The site on this bacterial toxin, a type II toxin-antitoxin system YafQ family toxin, poses a mixed chemical problem. Its largely helical surface places nonpolar side chains among charged and polar ones, so a binder must cover hydrocarbon without leaving buried polar groups short of partners.

The target sequence: MRKPSYTTQFQRDLRLQQRRGKDSDKLKQVLTALINEEPLAERHRDHPLKGNFKNRRECHIEPDWLLIYKLDEDKIIFERTGRHSDLFE

The starting binder, a nanobody (VHH) of 121 residues: QWQLVESGGGLVQAGGSLRLSCTASGFSSDSYTMAWYRQTAGNEREWVAFIVGKRYTKYAKSVKGRFTISRDNAKNTVYLQMNSLKPEDTAVYYCATYDVLNTDGDPEVYWGQGTPVTVSS

Computed backbone of the complex, before any changes:
């Protein structure tokens, strides 16, 4: 079981997705799998990020609902969640 | 006071079945992730299964197809049905609860006291 933590920006991102009416149970399912080191289903397209995103990974809760997280030994840090345009623009 | 109380452990022969129960008190467990973990002496707790919401379930590879997690929110209880038991399933089984979306601080995992299961060959 990884030790989870959440950035302040993730908390703001989550509140925005909740205001948009996104299904929080979908996010809970992915977070729970990652915390327990359960492999994500193929539809989530989990992959490492490139460039200046050392040790960051991205996966898809939905096609345009992304989760960005960092693995650091026994820790998992949830950094961002939201639309591609929210996170990369 | 939040409590989780496991029951249903015991001694069973290989190939047999047990049903573990975990009853929550002091809170309503229906909005929380509920999970089962197990631990052998000298090892870290190993994840076994979790349930999110009413029906989203996942299992460790070693138990998939043999174990079933379920919940009865009216009884504030989570179950682990363990079938086709093997000696390797011998462990202390722990119920756990946590809210993965409570982001205001580091999330806390609440544990029961554990229920021992022994599978003899």
């Amino acid at each position: 079981m990884r030790k989870p933590s959440y950035t302040t920006q993730f908390q703001r991102d989550l509140r925005l997705q909740q205001r948009r009416g996104k299904d929080s149970d979908k996010l809970k399912q992915v977070l729970t799998a990652l915390i327990n080191e359960e492999p994500l289903a193929e539809r989530h397209r989990d992959h490492p990020l490139k460039g200046n995103f050392k040790n960051r990974r991205e996966c898809h809760i939905e096609p345009d609902w992304l989760l960005i997280y960092k693995l650091d030994e026994d820790k998992i840090i949830f950094e961002r969640t939201g639309r591609h345009s929210d996170l990369f623009e | 006071q939040w409590q989780l109380v496991e029951s249903g452990g015991g001694l069973v022969q290989a190939g047999g079945s047990l049903r573990l129960s975990c009853t929550a008190s002091g809170f309503s467990s229906d909005s929380y992730t509920m999970a089962w973990y197990r631990q052998t002496a000298g090892n870290e707790r190993e994840w076994v299964a979790f349930i999110v919401g009413k029906r989203y379930t996942k299992y460790a590879k070693s138990v998939k197809g043999r174990f079933t997690i379920s919940r009865d929110n009216a009884k504030n209880t989570v179950y682990l049905q363990m079938n086709s038991l093997k000696p390797e399933d011998t462990a202390v089984y722990y119920c756990a609860t946590y809210d993965v979306l409570n982001t205001d601080g580091d999330p806390e995992v609440y544990w029961g006291q554990g229920t021992p299961v022994t599978v003899s060959s």

Numbering runs sequentially along each chain and follows no antibody scheme. All structures and effects here come from a structure prediction model, and none is confirmed by experiment.

At the start, the binder's CDR3 loop lies against target residues including Y6, L27, L31 and I35. CDR2 covers target K28, Q29, T32 and A33, CDR1 touches K28, and the framework reaches M1, N36 and E38.

## Mutant 1: V52I

Under V52I, predicted binding is essentially unaffected. In CDR2, valine and isoleucine both rest against target K28, Q29 and T32. The extra carbon fits but finds no new partner, so valine stays.

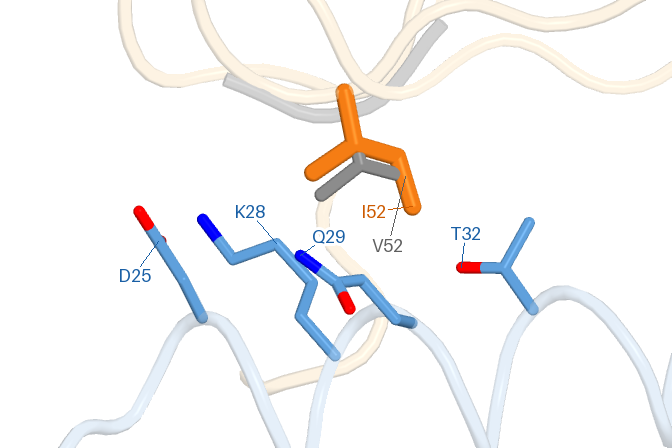
V52I beside target D25, K28, Q29 and T32, with the old side chain gray, the new one orange and target residues blue. In every panel, a dashed line is a polar contact in that particular model; a bond that most other predictions lack is treated as absent in the text.

## Mutant 2: L101R

For L101R, the model predicts impaired binding. This CDR3 leucine lies against target L27 and K28, whereas the mutant cannot be placed reliably. A positive charge probably suits neither a leucine nor a lysine as its neighbor.

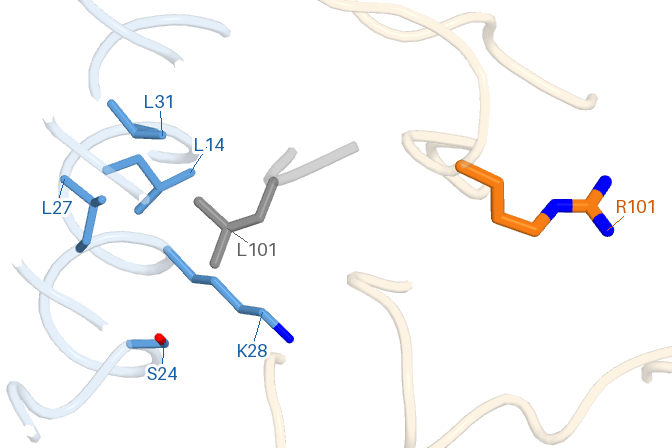
L101R laid onto the earlier design's pose, near target L14, L27, K28 and L31.

## Mutant 3: T33P/F50I

From what the model says, T33P/F50I likely diminishes binding. T33 in CDR1 only grazes target T32, while F50 in CDR2 covers T32 and A33. The mutant's pose is uncertain. Proline may distort the backbone, or isoleucine may cover less than the ring, but the effects cannot be separated.

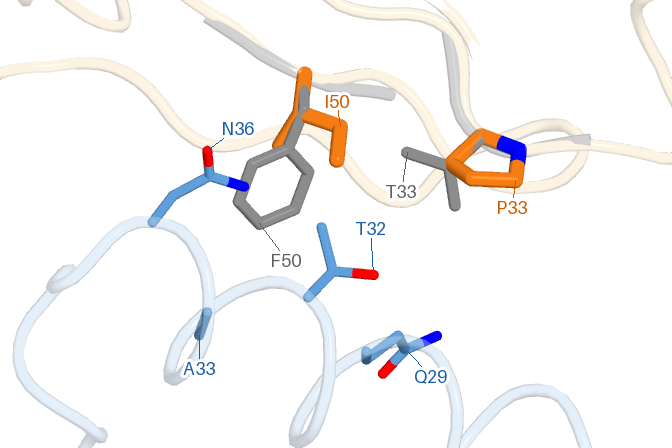
T33P/F50I laid onto the earlier design's pose, near target Q29, T32, A33 and N36.

## Mutant 4: V52I/V109I

V52I/V109I is predicted to be a wash. I52 again keeps valine's partners, and in CDR3, I109 turns a glancing touch on target M1 into real packing. That brings no evident benefit, and the starting design remains the best so far.

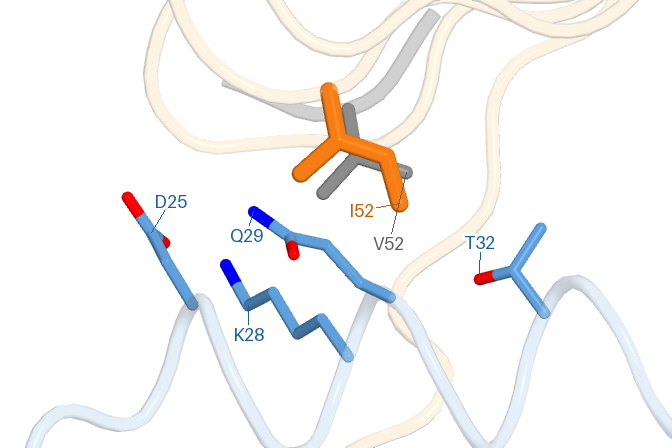
V52I beside target D25, K28, Q29 and T32.

## Mutant 5: T33R

The T33R variant is expected to bind worse. Threonine just brushes target T32, and with arginine the model settles on no clear pose. A long, charged side chain may not fit here: a residue with little contact does not always have spare room.

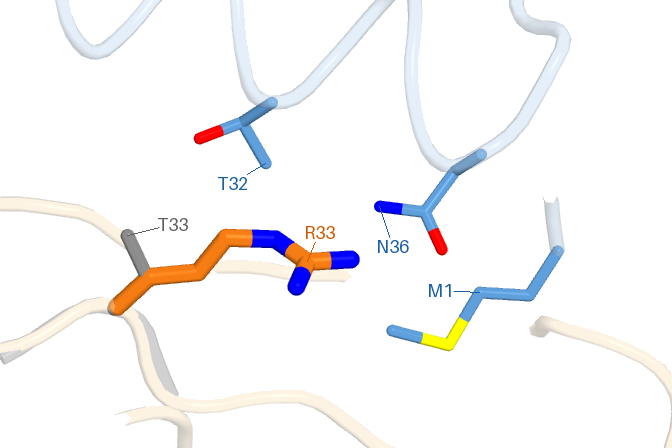
T33R laid onto the earlier design's pose, near target M1, T32 and N36.

## Mutant 6: V52Q

Under V52Q, modelled binding is worse. Valine's packing against target K28, Q29 and T32 gives way to an uncertain pose. Since isoleucine is tolerated, the position seems to prefer a branched, nonpolar side chain against the carbon atoms of these polar residues.

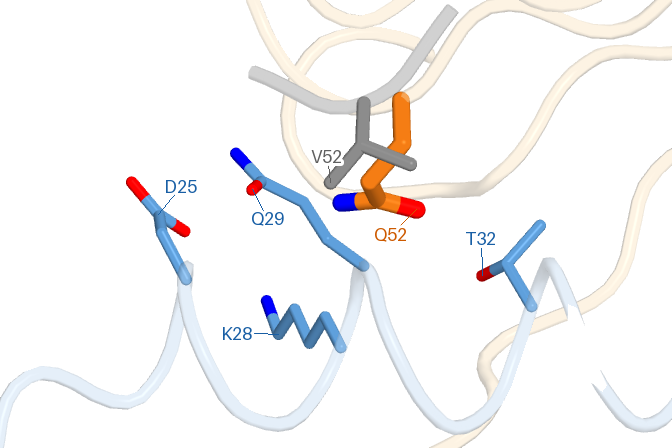
V52Q beside target D25, K28, Q29 and T32.

## Mutant 7: G53S

The model reports improved binding for G53S. The CDR2 glycine has no stable partner, while serine hydrogen-bonds to target D25. Nearby, binder R55 gains a salt bridge to target D23, F50 reaches target Q29, and V52 trades target T32 for D25. In CDR3, T103 loses target F10.

The new hydrogen bond plausibly seats CDR2 against the two aspartates. G53S is carried forward in the best design so far.

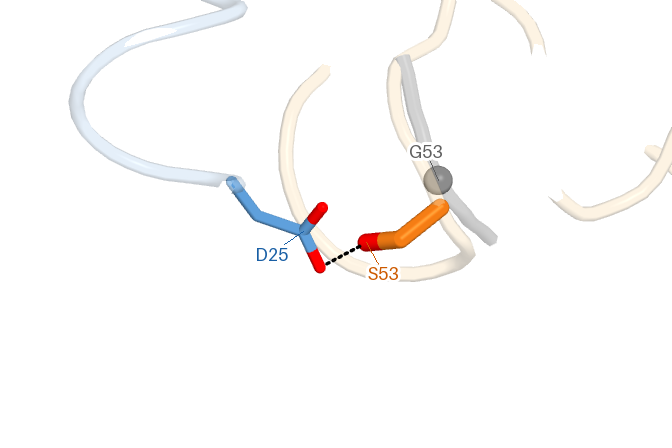
G53S beside target D25.

## Mutant 8: Y98S

According to the model, Y98S likely weakens binding. The CDR3 tyrosine lies against target M1 and T32 and hydrogen-bonds to N36. Serine holds none of these contacts, and binder V100 loses target I35, although T103 regains target F10. Serine has a hydroxyl too, but apparently lacks the reach and surface that the ring supplies.

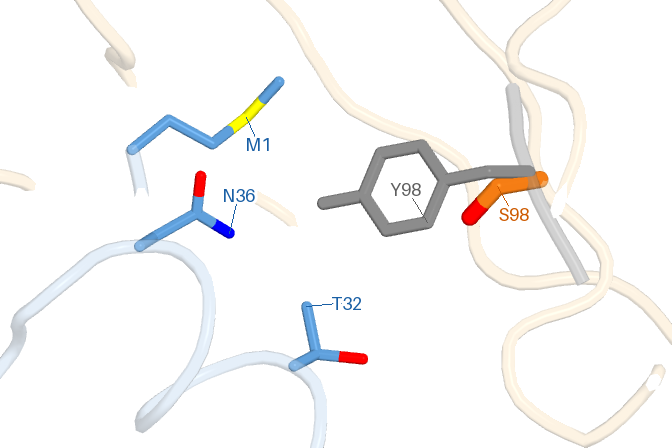
Y98S with target M1, T32 and N36.

## Mutant 9: T103V

T103V is likely neutral for predicted binding. The CDR3 threonine touches target Y6 and Q11, with a backbone hydrogen bond to Q11. Valine, similar in shape, keeps all this and adds target F10 and L14. More contacts need not mean a better design, and threonine stays.

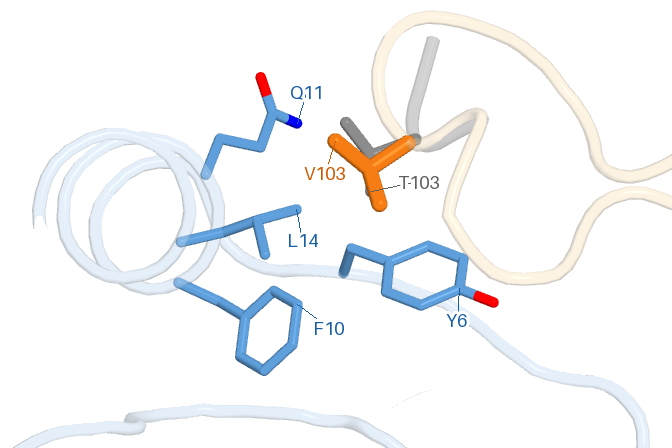
T103V beside target Y6, F10, Q11 and L14.

## Mutant 10: L101Q

The L101Q variant is predicted to bind far worse. In the best design so far, L101 nestles among target L14, L27 and K28; with glutamine, no dependable pose emerges. An amide in this nonpolar spot probably gives up water without finding replacement hydrogen bonds.

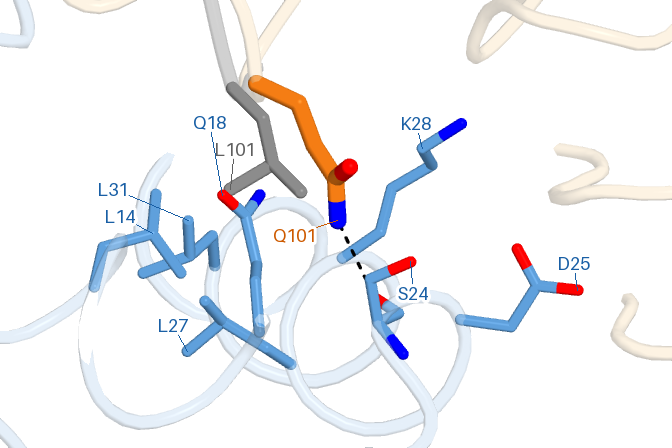
L101Q among target residues including L14, L27, K28 and L31.

## Mutant 11: P107A

Under P107A, computed binding hardly changes. The CDR3 proline touches target P4, while alanine makes no lasting contact. Binder V109 picks up target M1, and V100 loses target I35. Proline's contact seems to contribute little, but alanine offers no advantage and is not kept.

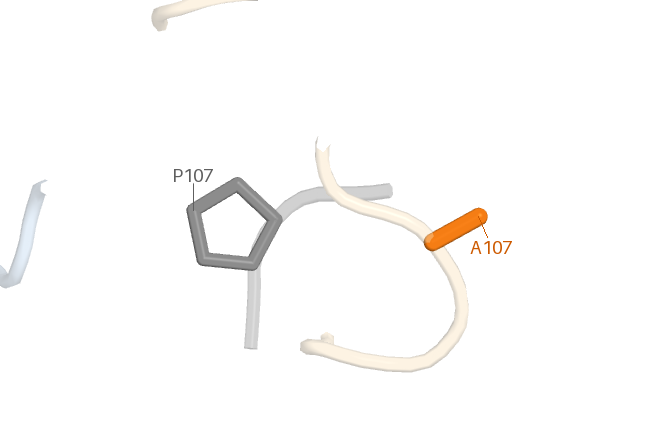
P107A with the old binder laid onto the new pose and no target residue close enough to draw.

## Mutant 12: L101N

The prediction for L101N is impaired binding. Leucine's fit against target L14, L27 and K28 is replaced by an unreliable pose. Asparagine has roughly leucine's shape, which points to polarity as the problem.

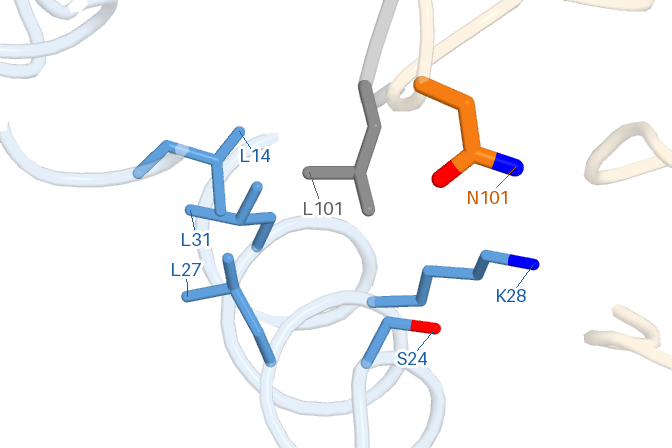
L101N near target L14, S24, L27, K28 and L31.

## Mutant 13: S31D/Y56F

The model suggests that S31D/Y56F likely enhances binding. In CDR1, D31 keeps serine's backbone hydrogen bond to target K28. In CDR2, F56 covers target D25, K26 and Q29, just as tyrosine does. Elsewhere, binder T103 and V109 gain target F10 and M1, respectively.

Aspartate may complement the lysine's charge, and the tyrosine hydroxyl may be dispensable, but neither mutation is tested alone. Both enter the best design so far.

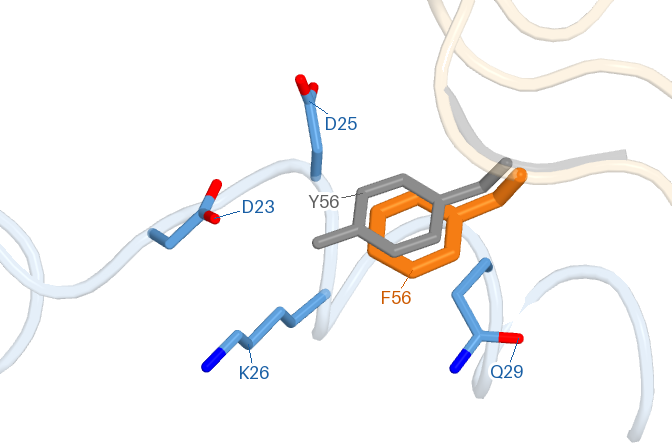
Y56F beside target D23, D25, K26 and Q29.

## Mutant 14: P107L

P107L is predicted to be a large improvement. Leucine, like proline, contacts target P4, so the contacts alone do not explain the gain. Because alanine is neutral, simply freeing the backbone seems insufficient; a larger nonpolar side chain may cover P4 more fully. P107L is carried forward.

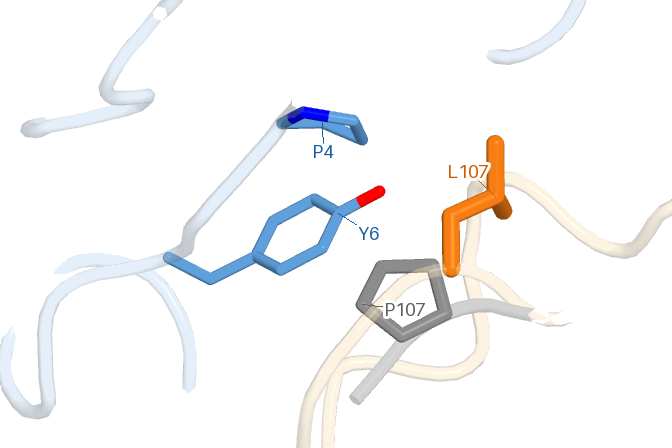
P107L beside target P4 and Y6.

## Mutant 15: L101G

The L101G variant binds far worse in the model. Of leucine's contacts with target L14, L27 and K28, only a faint touch on K28 survives, and binder D31 loses its backbone hydrogen bond to that lysine. Glycine adds no polar side chain, so this spot apparently also needs to be filled.

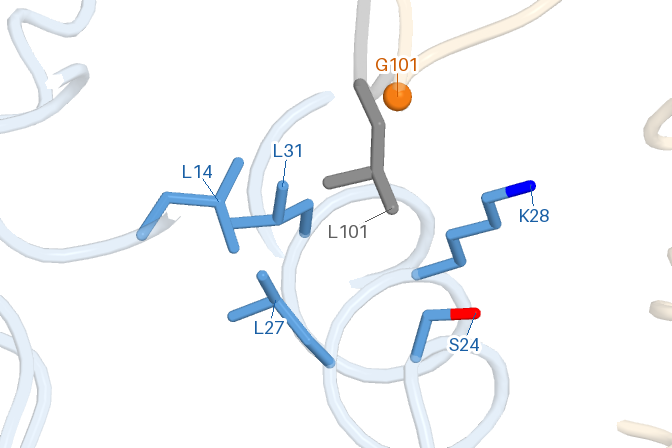
L101G with target L14, S24, L27, K28 and L31.

## Mutant 16: K54S

Under K54S, expected binding is about the same. Neither residue at this CDR2 position engages the target consistently. Binder T103 loses its backbone hydrogen bond to target Q11 at no evident cost, and lysine stays.

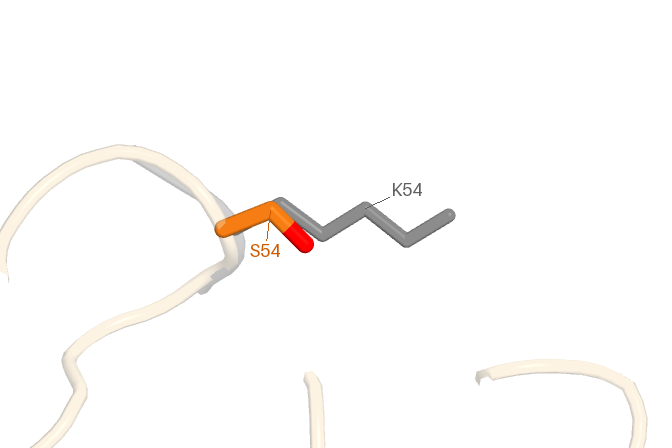
K54S, with no target residue close enough to draw.

## Mutant 17: S28I

For S28I, the model returns essentially unaltered binding. Neither serine nor isoleucine at this CDR1 position has a regular target partner. Binder D31 gains a salt bridge to target K28 without clear benefit, and the mutation is not kept.

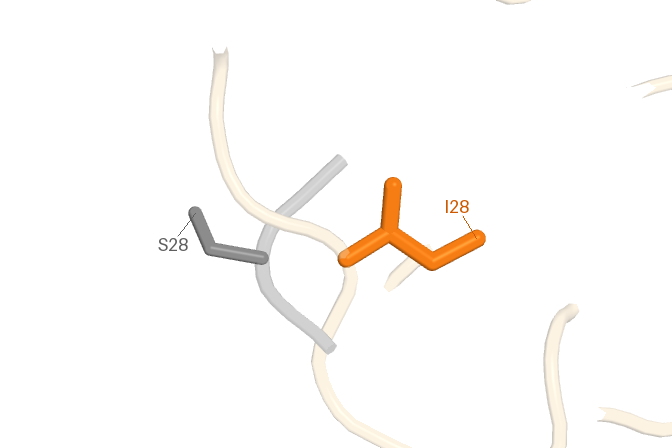
S28I, with no target residue close enough to draw.

## What this target wants

The best design overall carries S31D/G53S/Y56F/P107L. It has a confidently modelled interface and is predicted to bind far better than the start.

Its sequence: QWQLVESGGGLVQAGGSLRLSCTASGFSSDDYTMAWYRQTAGNEREWVAFIVSKRFTKYAKSVKGRFTISRDNAKNTVYLQMNSLKPEDTAVYYCATYDVLNTDGDLEVYWGQGTPVTVSS

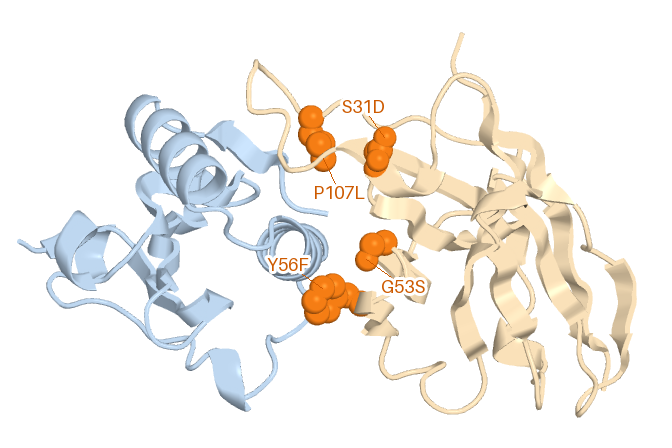
The final complex, with the target pale blue, the binder pale orange and the S31D/G53S/Y56F/P107L side chains as orange spheres.

The predictions favor nonpolar bulk in CDR3: leucine at 101 against target L14, L27 and K28, and leucine at 107 against target P4. They also favor tyrosine at 98, which combines packing with a hydrogen bond to target N36. Binder V100, Y37 and W47 sit in the interface too, but their preferences are untested.

In CDR2, they favor valine or isoleucine at 52 and a small hydrogen-bond donor, serine, at 53 facing target D25, with R55 pairing with target D23. Aspartate at 31 and phenylalanine at 56 are supported only as a pair. Binder positions 28, 54, 103 and 109 tolerate the substitutions tried without benefiting.

The predictions argue against charge, polarity or a missing side chain at 101, glutamine at 52, serine at 98, arginine at 33, and the T33P/F50I combination.